# Reading a nanobody interface on an S4 domain protein

The target is an RNA-binding S4 domain-containing protein from Raineyella, possibly just one domain of it. The binder is a 126-residue nanobody, numbered sequentially along its chain. All structures and effects described here come from computer predictions, not experiments.

Target sequence: MQSTSGPRTPGQDPQDTPPGAADDPISSAADEQTIKLGQFLKWANLAESGAEARELVQGGYVRVDGEVETRRGRHLHVGQQVTLAYPGEDEITVVVEDL

Starting nanobody: EVQLVESGGGLVQAGDSLRLSCTASGRTLSDYNVAWFRQAPGKEREFVSVIYWSSGRTDYADSVRGRFSISADSAKNTVYLQMNSLKPEDTAVYYCAVTNGRFRIVTVPPRIFKHWGQGTQVTVSS

In silico complex, binder last:
């Protein structure tokens, strides 16, 4: 939820506090080596193209660490699990390593 | 593109050992996860073993764990499958296959592998 309050002087502070920045304390060390979900799906041969990767992700067929992820730009870190659960096929789970 | 050639198959008796080779050309295998699959008559292709070349990690299907060993020789661009204590149920065409590295595969399905060899027959008689 937005933390902005008051009708104050909106442009007076030199910068807005971005929503969610404090709620995203992801260590920058863990972000040194990442790959975006859509790129990873192509790399792991779970999608043949960027268009297919987008369709799989936005269609809700992809989970990251067990939770459905619909943002193909989601950054993945070493150790995270990516599951493709396309209807009519066995699930495939892979783990990101050595980025 | 990468081309894979399996060799070393043959007819052996139960209890014998056999070593399969998978040699690559066109690309170095060190960029890949390299797996062995097998397909018995009338059955689906099934996972046997995988080596994650960059880390050296290996994994095996339960039916072969303790009997089979996968290894790699970068100088020869070759992956081996050492098969000991062979049983008649190990009879199959054995394939090597590759997919990109830098991820581990929890359940190793054939579809994730992009390039396949033509296979080598292993027949284990009782």
């Amino acid at each position: 939820m937005q933390s902005t309050s008051g009708p104050r002087t909106p442009g007076q502070d030199p910068q807005d506090t971005p929503p969610g920045a404090a709620d995203d304390p992801i260590s920058s060390a863990a972000d040194e080596q990442t790959i975006k979900l859509g790129q990873f799906l192509k790399w792991a041969n779970l999608a043949e193209s960027g268009a297919e990767a987008r369709e799989l992700v936005q269609g809700g067929y992809v989970r990251v660490d067990g939770e459905v992820e619909t943002r193909r730009g989601r950054h993945l870190h070493v150790g995270q699990q990516v599951t493709l659960a396309y209807p009519g096929e066995d699930e495939i789970t892979v783990v990101v390593e050595d980025l | 593109e990468v081309q894979l050639v399996e060799s070393g198959g043959g007819l052996v008796q139960a209890g014998d050992s056999l070593r399969l080779s998978c040699t690559a050309s066109g690309r170095t295998l060190s960029d890949y996860n390299v797996a062995w699959f097998r397909q018995a008559p009338g059955k689906e292709r099934e996972f046997v073993s995988v080596i994650y070349w960059s880390s050296g990690r290996t994994d095996y299907a339960d039916s072969v764990r303790g009997r089979f060993s996968i290894s790699a020789d970068s100088a020869k661009n070759t992956v081996y499958l050492q098969m000991n204590s062979l049983k008649p149920e190990d009879t199959a065409v054995y394939y090597c296959a590759v997919t990109n590295g830098r991820f581990r595969i929890v359940t190793v399905p054939p579809r994730i592998f992009k390039h396949w060899g033509q296979g080598t027959q292993v027949t284990v008689s009782s």

The site on the target includes a helix bearing F40, W43 and A44, the adjoining loop at N45 and L46, and a strand from I92 to V96 that leads into acidic E97 and D98. The nanobody's CDR3 loop runs along this strand, with some support from CDR2. Each variant swaps binder residues in the working design, the best one so far, and is compared with it.

## 1. N100D/R102S

What happens when N100D/R102S changes two CDR3 residues?

Result: The variant is predicted to bind far more weakly. Binder N100 rests against target W43 and hydrogen-bonds to its backbone, while binder R102 engages target E97 and D98. Aspartate lacks asparagine's side-chain hydrogen-bond donor, which may matter, but the variant has no reliable pose to inspect. The starting design stays.

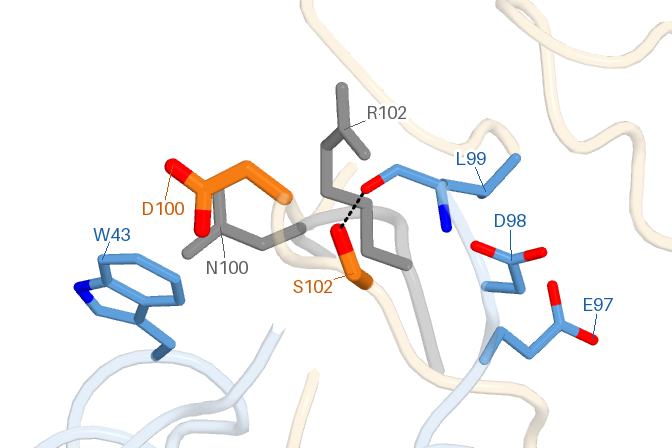
N100D/R102S near target W43, E97, D98 and L99, with old side chains gray, new ones orange and target residues blue. Each close-up shows one of several predicted models, with close polar atoms joined by dashes; the description keeps to bonds found in a majority of the models.

## 2. I105W/V106S

How does the loop take I105W/V106S?

Result: The pair is expected to reduce affinity sharply. Binder I105 lies against target V94, and V106 pairs its backbone with target T93. A bulky ring beside a small polar residue may disturb this strand pairing, though no trustworthy complex emerges.

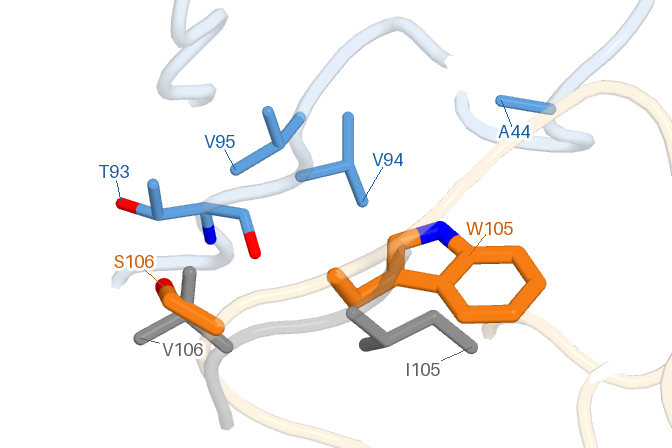
I105W/V106S laid onto the earlier pose, near target T93, V94 and V95.

## 3. S54I/F103Y

What about S54I/F103Y, which removes a hydroxyl in CDR2 and adds one in CDR3?

Result: This is expected to be a much weaker binder. Isoleucine cannot make S54's hydrogen bond to target D98. Tyrosine brings a polar group to where F103 nestles among target F40, W43, A44 and V94. With the pose uncertain, either swap could be responsible.

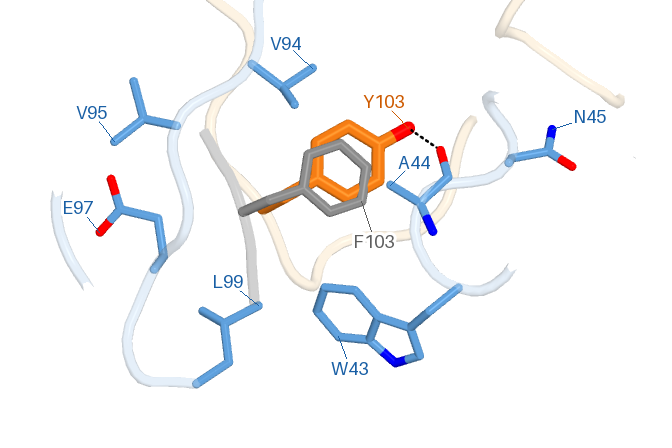
F103Y near target W43, A44 and V94.

## 4. G101I/P109G

What follows when G101I/P109G takes glycine from one position and places it at another?

Result: The variant is predicted to bind much more weakly. The pose shifts: residue 101 trades its backbone hydrogen bond to target W43 for packing against target L46 and I92. G109 loses proline's contact with I92, and binder R102 leaves its backbone partner, target E97. New contacts form, but apparently cannot replace the original alignment.

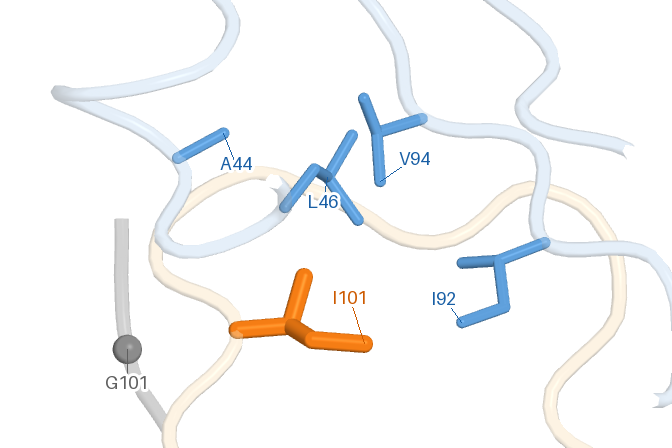
G101I near target A44, L46, I92 and V94, with the old binder laid onto the new pose.

## 5. R111L/F113H

How does R111L/F113H fare, late in CDR3?

Result: It is expected to reduce affinity greatly. Binder R111 leans on target I92, while F113 only grazes target N45. Leucine keeps hydrocarbon surface but gives up arginine's reach and charge, a possible cost. The model cannot place this variant with confidence.

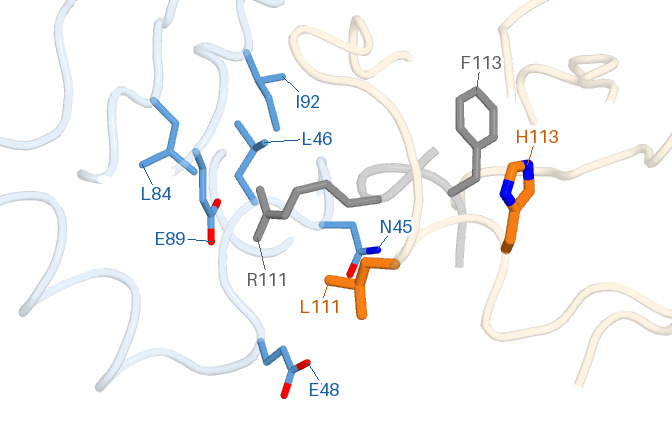
R111L/F113H laid onto the earlier pose, near target N45, L46, E89 and I92.

## 6. R111W/I112F

What do two aromatic rings, R111W/I112F, do here?

Result: A much weaker binder is expected. Besides R111's contact with target I92, binder I112 sits against target L46 and hydrogen-bonds through its backbone to target N45. Rigid rings may crowd this corner, although no dependable pose shows it.

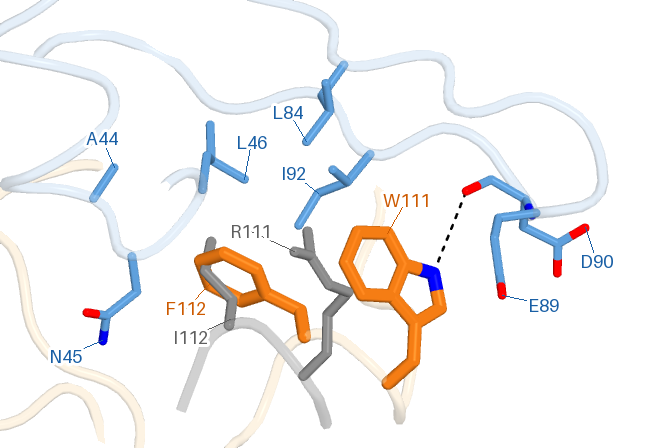
R111W/I112F near target N45, L46, E89 and I92.

## 7. P109D/K114D

What is the effect of two aspartates, P109D/K114D?

Result: The variant is predicted to bind far more weakly. D109 still touches target I92, but D114 keeps little of lysine's contact with target N45. Binder N100 and G101 lose their hydrogen bonds to target W43, despite new contacts elsewhere. Added negative charge may suit this acidic site poorly, and losing proline may loosen the loop.

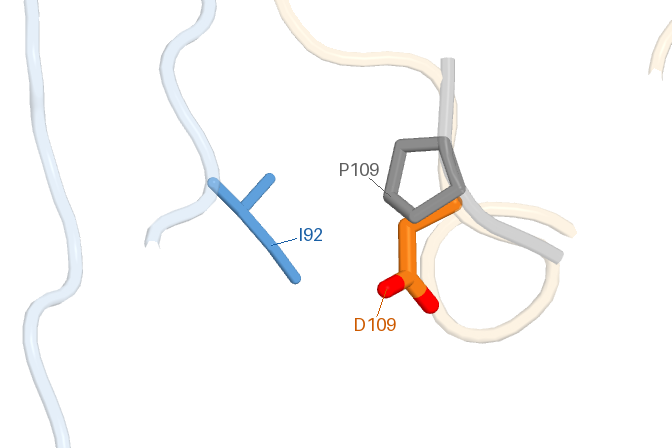
P109D beside target I92.

## 8. R57K/R111Y

What if two arginines are replaced, in R57K/R111Y?

Result: The swaps are expected to reduce affinity steeply, and the pose becomes unreliable. Lysine could in principle keep R57's salt bridge to target E97, whereas tyrosine removes the charge beside target I92. Position 111 has now changed in three poor variants, which suggests it matters, though it never changes alone.

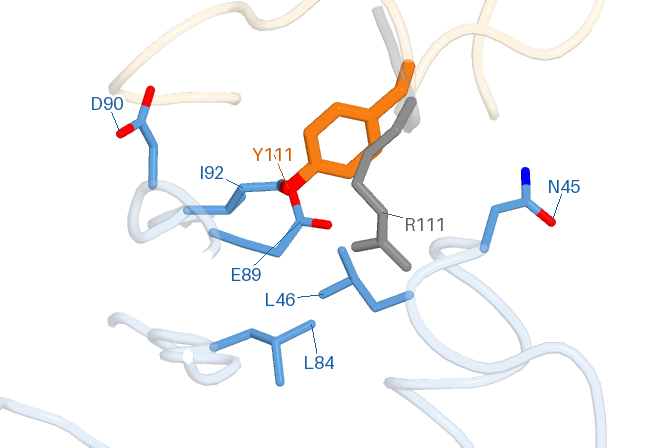
R111Y near target N45, L46, E89 and I92.

## 9. R102D/V106Y

How does R102D/V106Y affect the stretch along the target strand?

Result: This variant is expected to be a far weaker binder. Where R102 meets target E97 and D98, aspartate would risk repulsion. Tyrosine also adds bulk where V106 meets target T93. Without a credible pose, both explanations remain guesses.

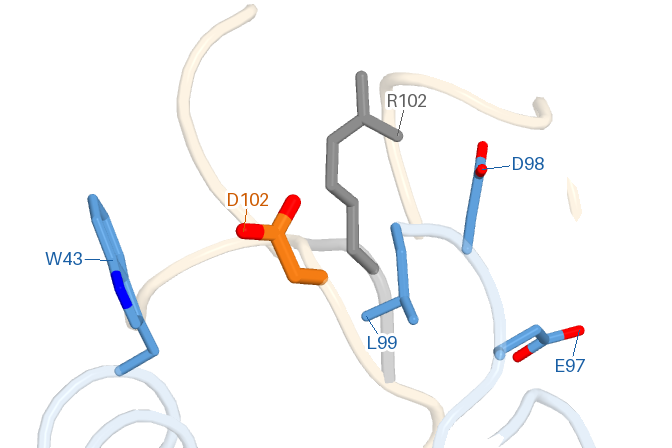
R102D near target W43, E97, D98 and L99.

## 10. G101R/F113I

What comes of G101R/F113I?

Result: It is predicted to bind much more weakly, with no settled pose. Binder F113 has only slight contact with target N45, but G101's backbone hydrogen-bonds to target W43. That arrangement may need glycine's small size or flexibility, which would also fit the earlier G101I variant. The starting design is still the working design.

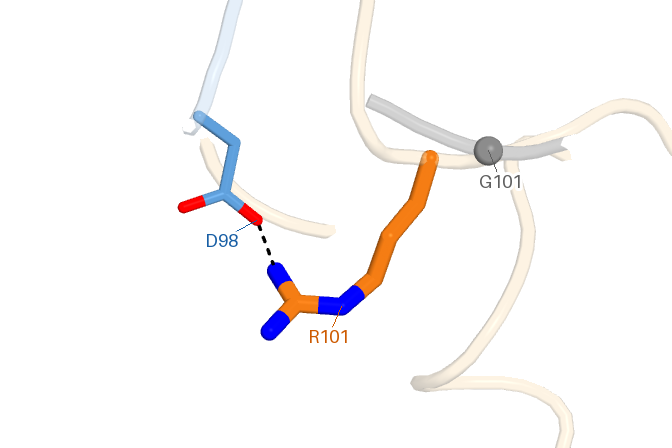
G101R near target D98.

## 11. I105L/I112L

Does moving a side-chain branch, as in I105L/I112L, make a difference?

Result: The pair is expected to enhance affinity. L112 keeps the contacts with target N45 and L46 and now also reaches target I92, while L105 only brushes target T93 and V94. Binder T107 gains hydrogen bonds to T93, although R57 loses its salt bridge to target E97. Leucine may let the loop settle further along the strand, but neither swap can take sole credit. This becomes the working design.

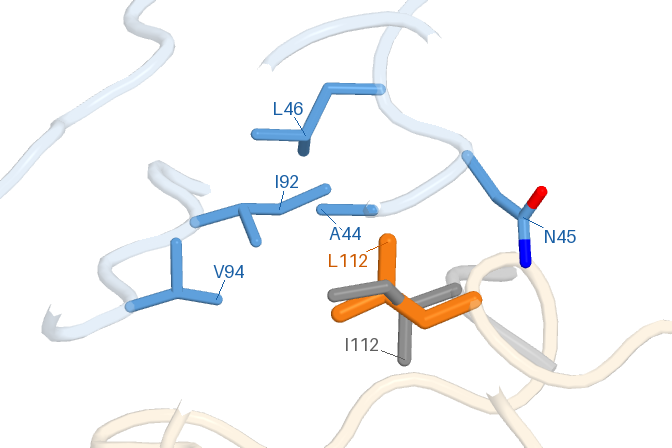
I112L near target N45, L46, I92 and V94.

## 12. W53V/R102G

What happens when W53V/R102G shrinks two large side chains?

Result: The variant is predicted to bind more tightly. Binder position 53, in CDR2, has no lasting target contact before or after. G102 retains the backbone pairing with target E97 but gives up arginine's contacts with target D98 and L99, and binder S54 lets go of D98. Lost contacts do not explain a gain; relief of strain is one possibility. Both swaps join the working design.

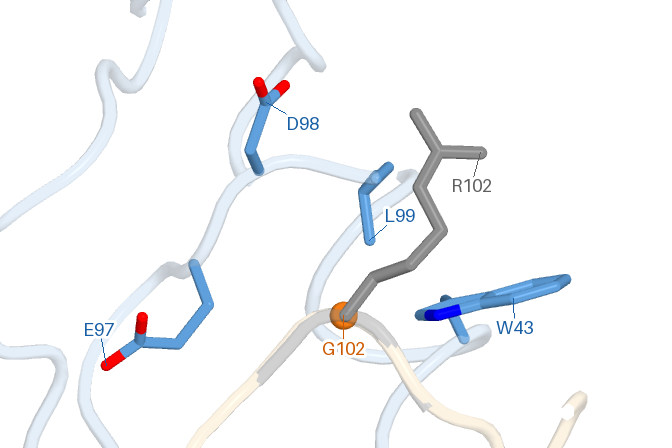
R102G near target W43, E97, D98 and L99.

## 13. G102R/R104Q

What if G102R/R104Q moves the arginine back two places?

Result: This is expected to be a much weaker binder. R102 again contacts target D98 and L99. Q104 keeps the backbone pairing with target V95 but loses arginine's packing on V95 and E97 and its salt bridge to E97. Arginine seems more useful at 104 than at 102.

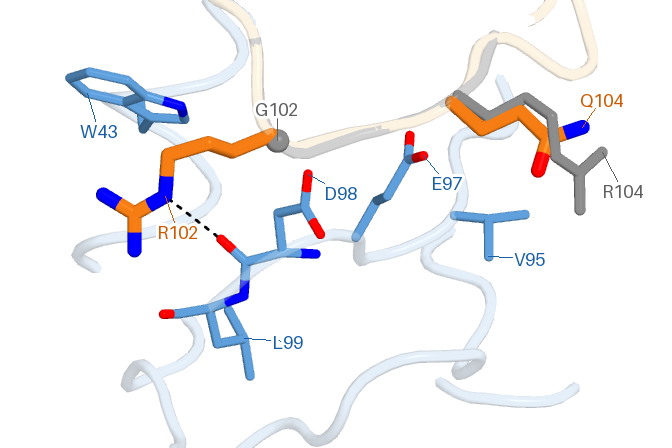
G102R/R104Q near target V95, E97, D98 and L99.

## 14. Y32F/Y52R

How do Y32F/Y52R, in CDR1 and CDR2, change things?

Result: Predicted affinity is essentially unchanged. Neither tyrosine has a persistent target contact, nor does F32. R52 forms a salt bridge with target D98, but binder R104 loses its own with target E97, and contacts around target N45 rearrange. Gains and losses may cancel, and the working design stays.

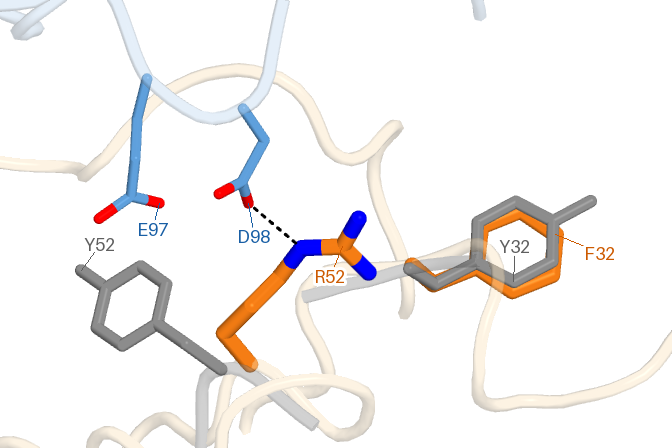
Y32F/Y52R with target E97 and D98.

## 15. Y52R/P109A

And if the same arginine has a different partner, in Y52R/P109A?

Result: The variant is predicted to bind more weakly. R52 again bridges to target D98, and A109 still touches target I92, but binder R111 loses a backbone hydrogen bond to target N45. Since Y52R also appears in the neutral variant, suspicion falls on losing proline, whose rigidity may shape the loop.

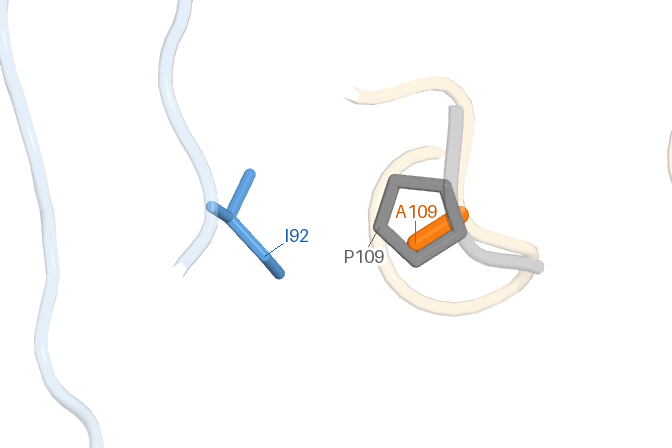
P109A beside target I92, with the old binder laid onto the new pose.

## 16. F103L/T107L

What do two leucines, F103L/T107L, offer?

Result: They are expected to reduce affinity substantially. L103 still meets target F40 and A44 but loses phenylalanine's contacts with W43 and V94. L107 loses threonine's hydrogen bonds to target T93. The pocket is probably underfilled and the strand pairing shortened.

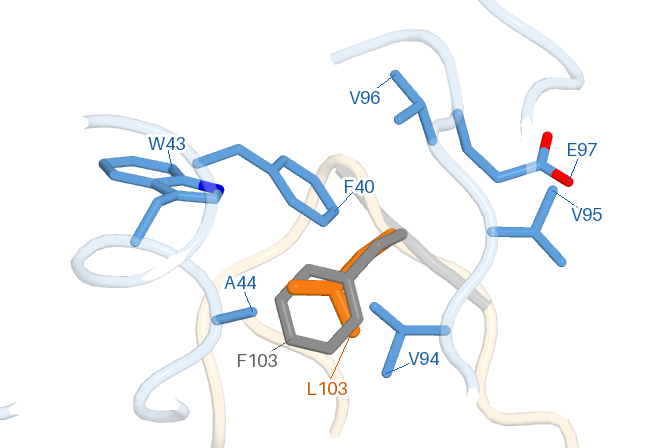
F103L near target F40, W43, A44 and V94.

## 17. G102R/V106E

How does the opposite-charge pair G102R/V106E fare?

Result: A far weaker binder is expected. Both positions keep their backbone pairing, and E106 adds contact with target V95, but R102 gains nothing over glycine. Binder R111 loses hydrogen bonds to target N45 and L46. Glutamate may be a poor substitute for strand-favoring valine, though the returning arginine could share the cost.

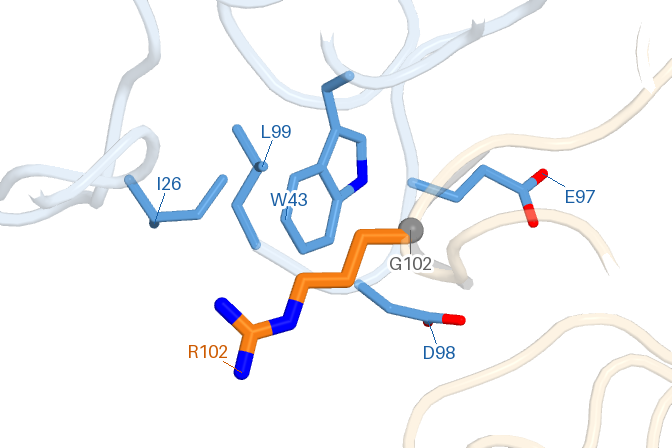
G102R near target W43, E97, D98 and L99.

## 18. R104H/T107S

What happens with R104H/T107S, where both residues stay polar?

Result: The variant is predicted to bind more weakly. H104 retains the contacts with target V95 and E97, but a hydrogen bond replaces the salt bridge. S107 loses threonine's hydrogen bonds to target T93 and merely skims E91 and T93. Staying polar seems insufficient without arginine's charge or threonine's branched shape.

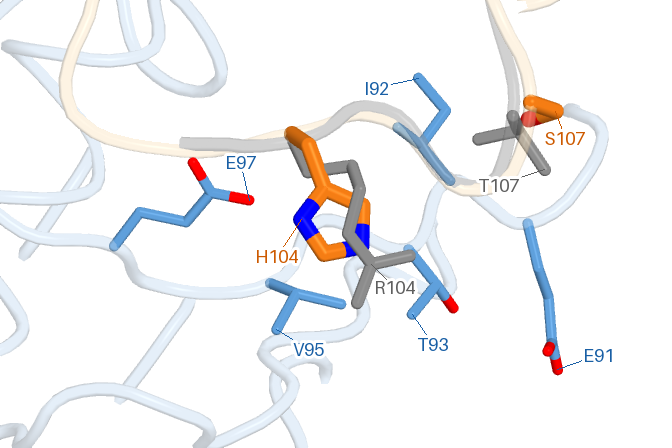
R104H/T107S near target E91, T93, V95 and E97.

## 19. F103Y/L112D

What does F103Y/L112D do to two hydrophobic positions?

Result: It is expected to reduce affinity heavily. Y103 keeps phenylalanine's packing and adds a hydrogen bond to target A44's backbone. D112 makes a backbone hydrogen bond to target N45 but loses leucine's packing on L46 and I92. Charge against that greasy patch is the likelier cause, though tyrosine is not cleared.

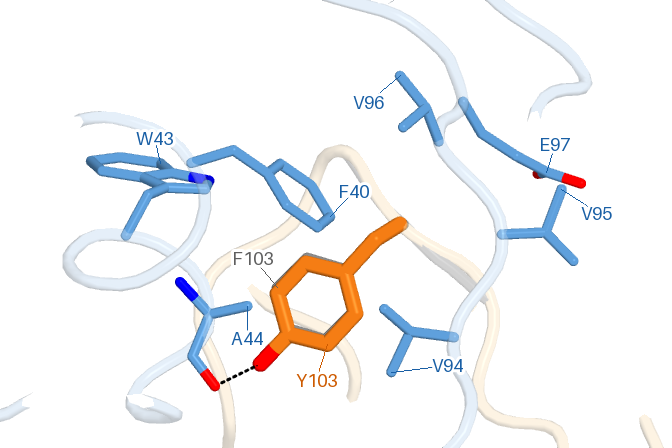
F103Y near target F40, W43, A44 and V94.

## The best design overall

Variant 12 carries W53V/R102G/I105L/I112L. It has a confidently modelled interface and is expected to be a stronger binder than the starting nanobody.

Final sequence: EVQLVESGGGLVQAGDSLRLSCTASGRTLSDYNVAWFRQAPGKEREFVSVIYVSSGRTDYADSVRGRFSISADSAKNTVYLQMNSLKPEDTAVYYCAVTNGGFRLVTVPPRLFKHWGQGTQVTVSS

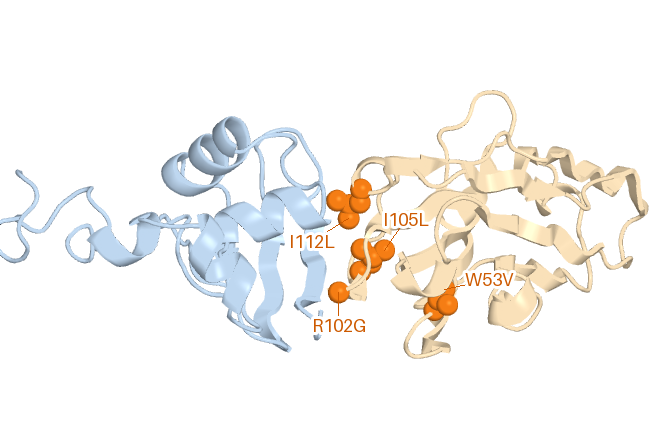
The whole final complex, with the target pale blue, the binder pale orange and side chains that differ from the start as orange spheres.

## What this target wants

The predictions favor a CDR3 that pairs with the target strand, using the backbones of binder G102, R104, V106 and T107 against target E97, V95 and T93. They favor phenylalanine at 103 to fill the pocket of target F40, W43, A44 and V94, and arginine at 104 for the salt bridge to E97. Branched valine and threonine suit 106 and 107, while N100 and a small, flexible G101 hold target W43.

Further along, the predictions favor rigid P109 against target I92 and leucine at 112 against target L46 and I92. Binder R111 hydrogen-bonds to target N45 and L46 and forms a salt bridge with target E89, while K114 rests on N45.

Because every swap comes paired, these preferences are inferences. The predictions argue against acidic residues at these CDR3 positions, bulky replacements at 101, 105, 111 and 112, and giving up proline at 109. Extra contacts with target D98 bring no evident predicted gain, so the strand pairing and hydrophobic packing deserve priority.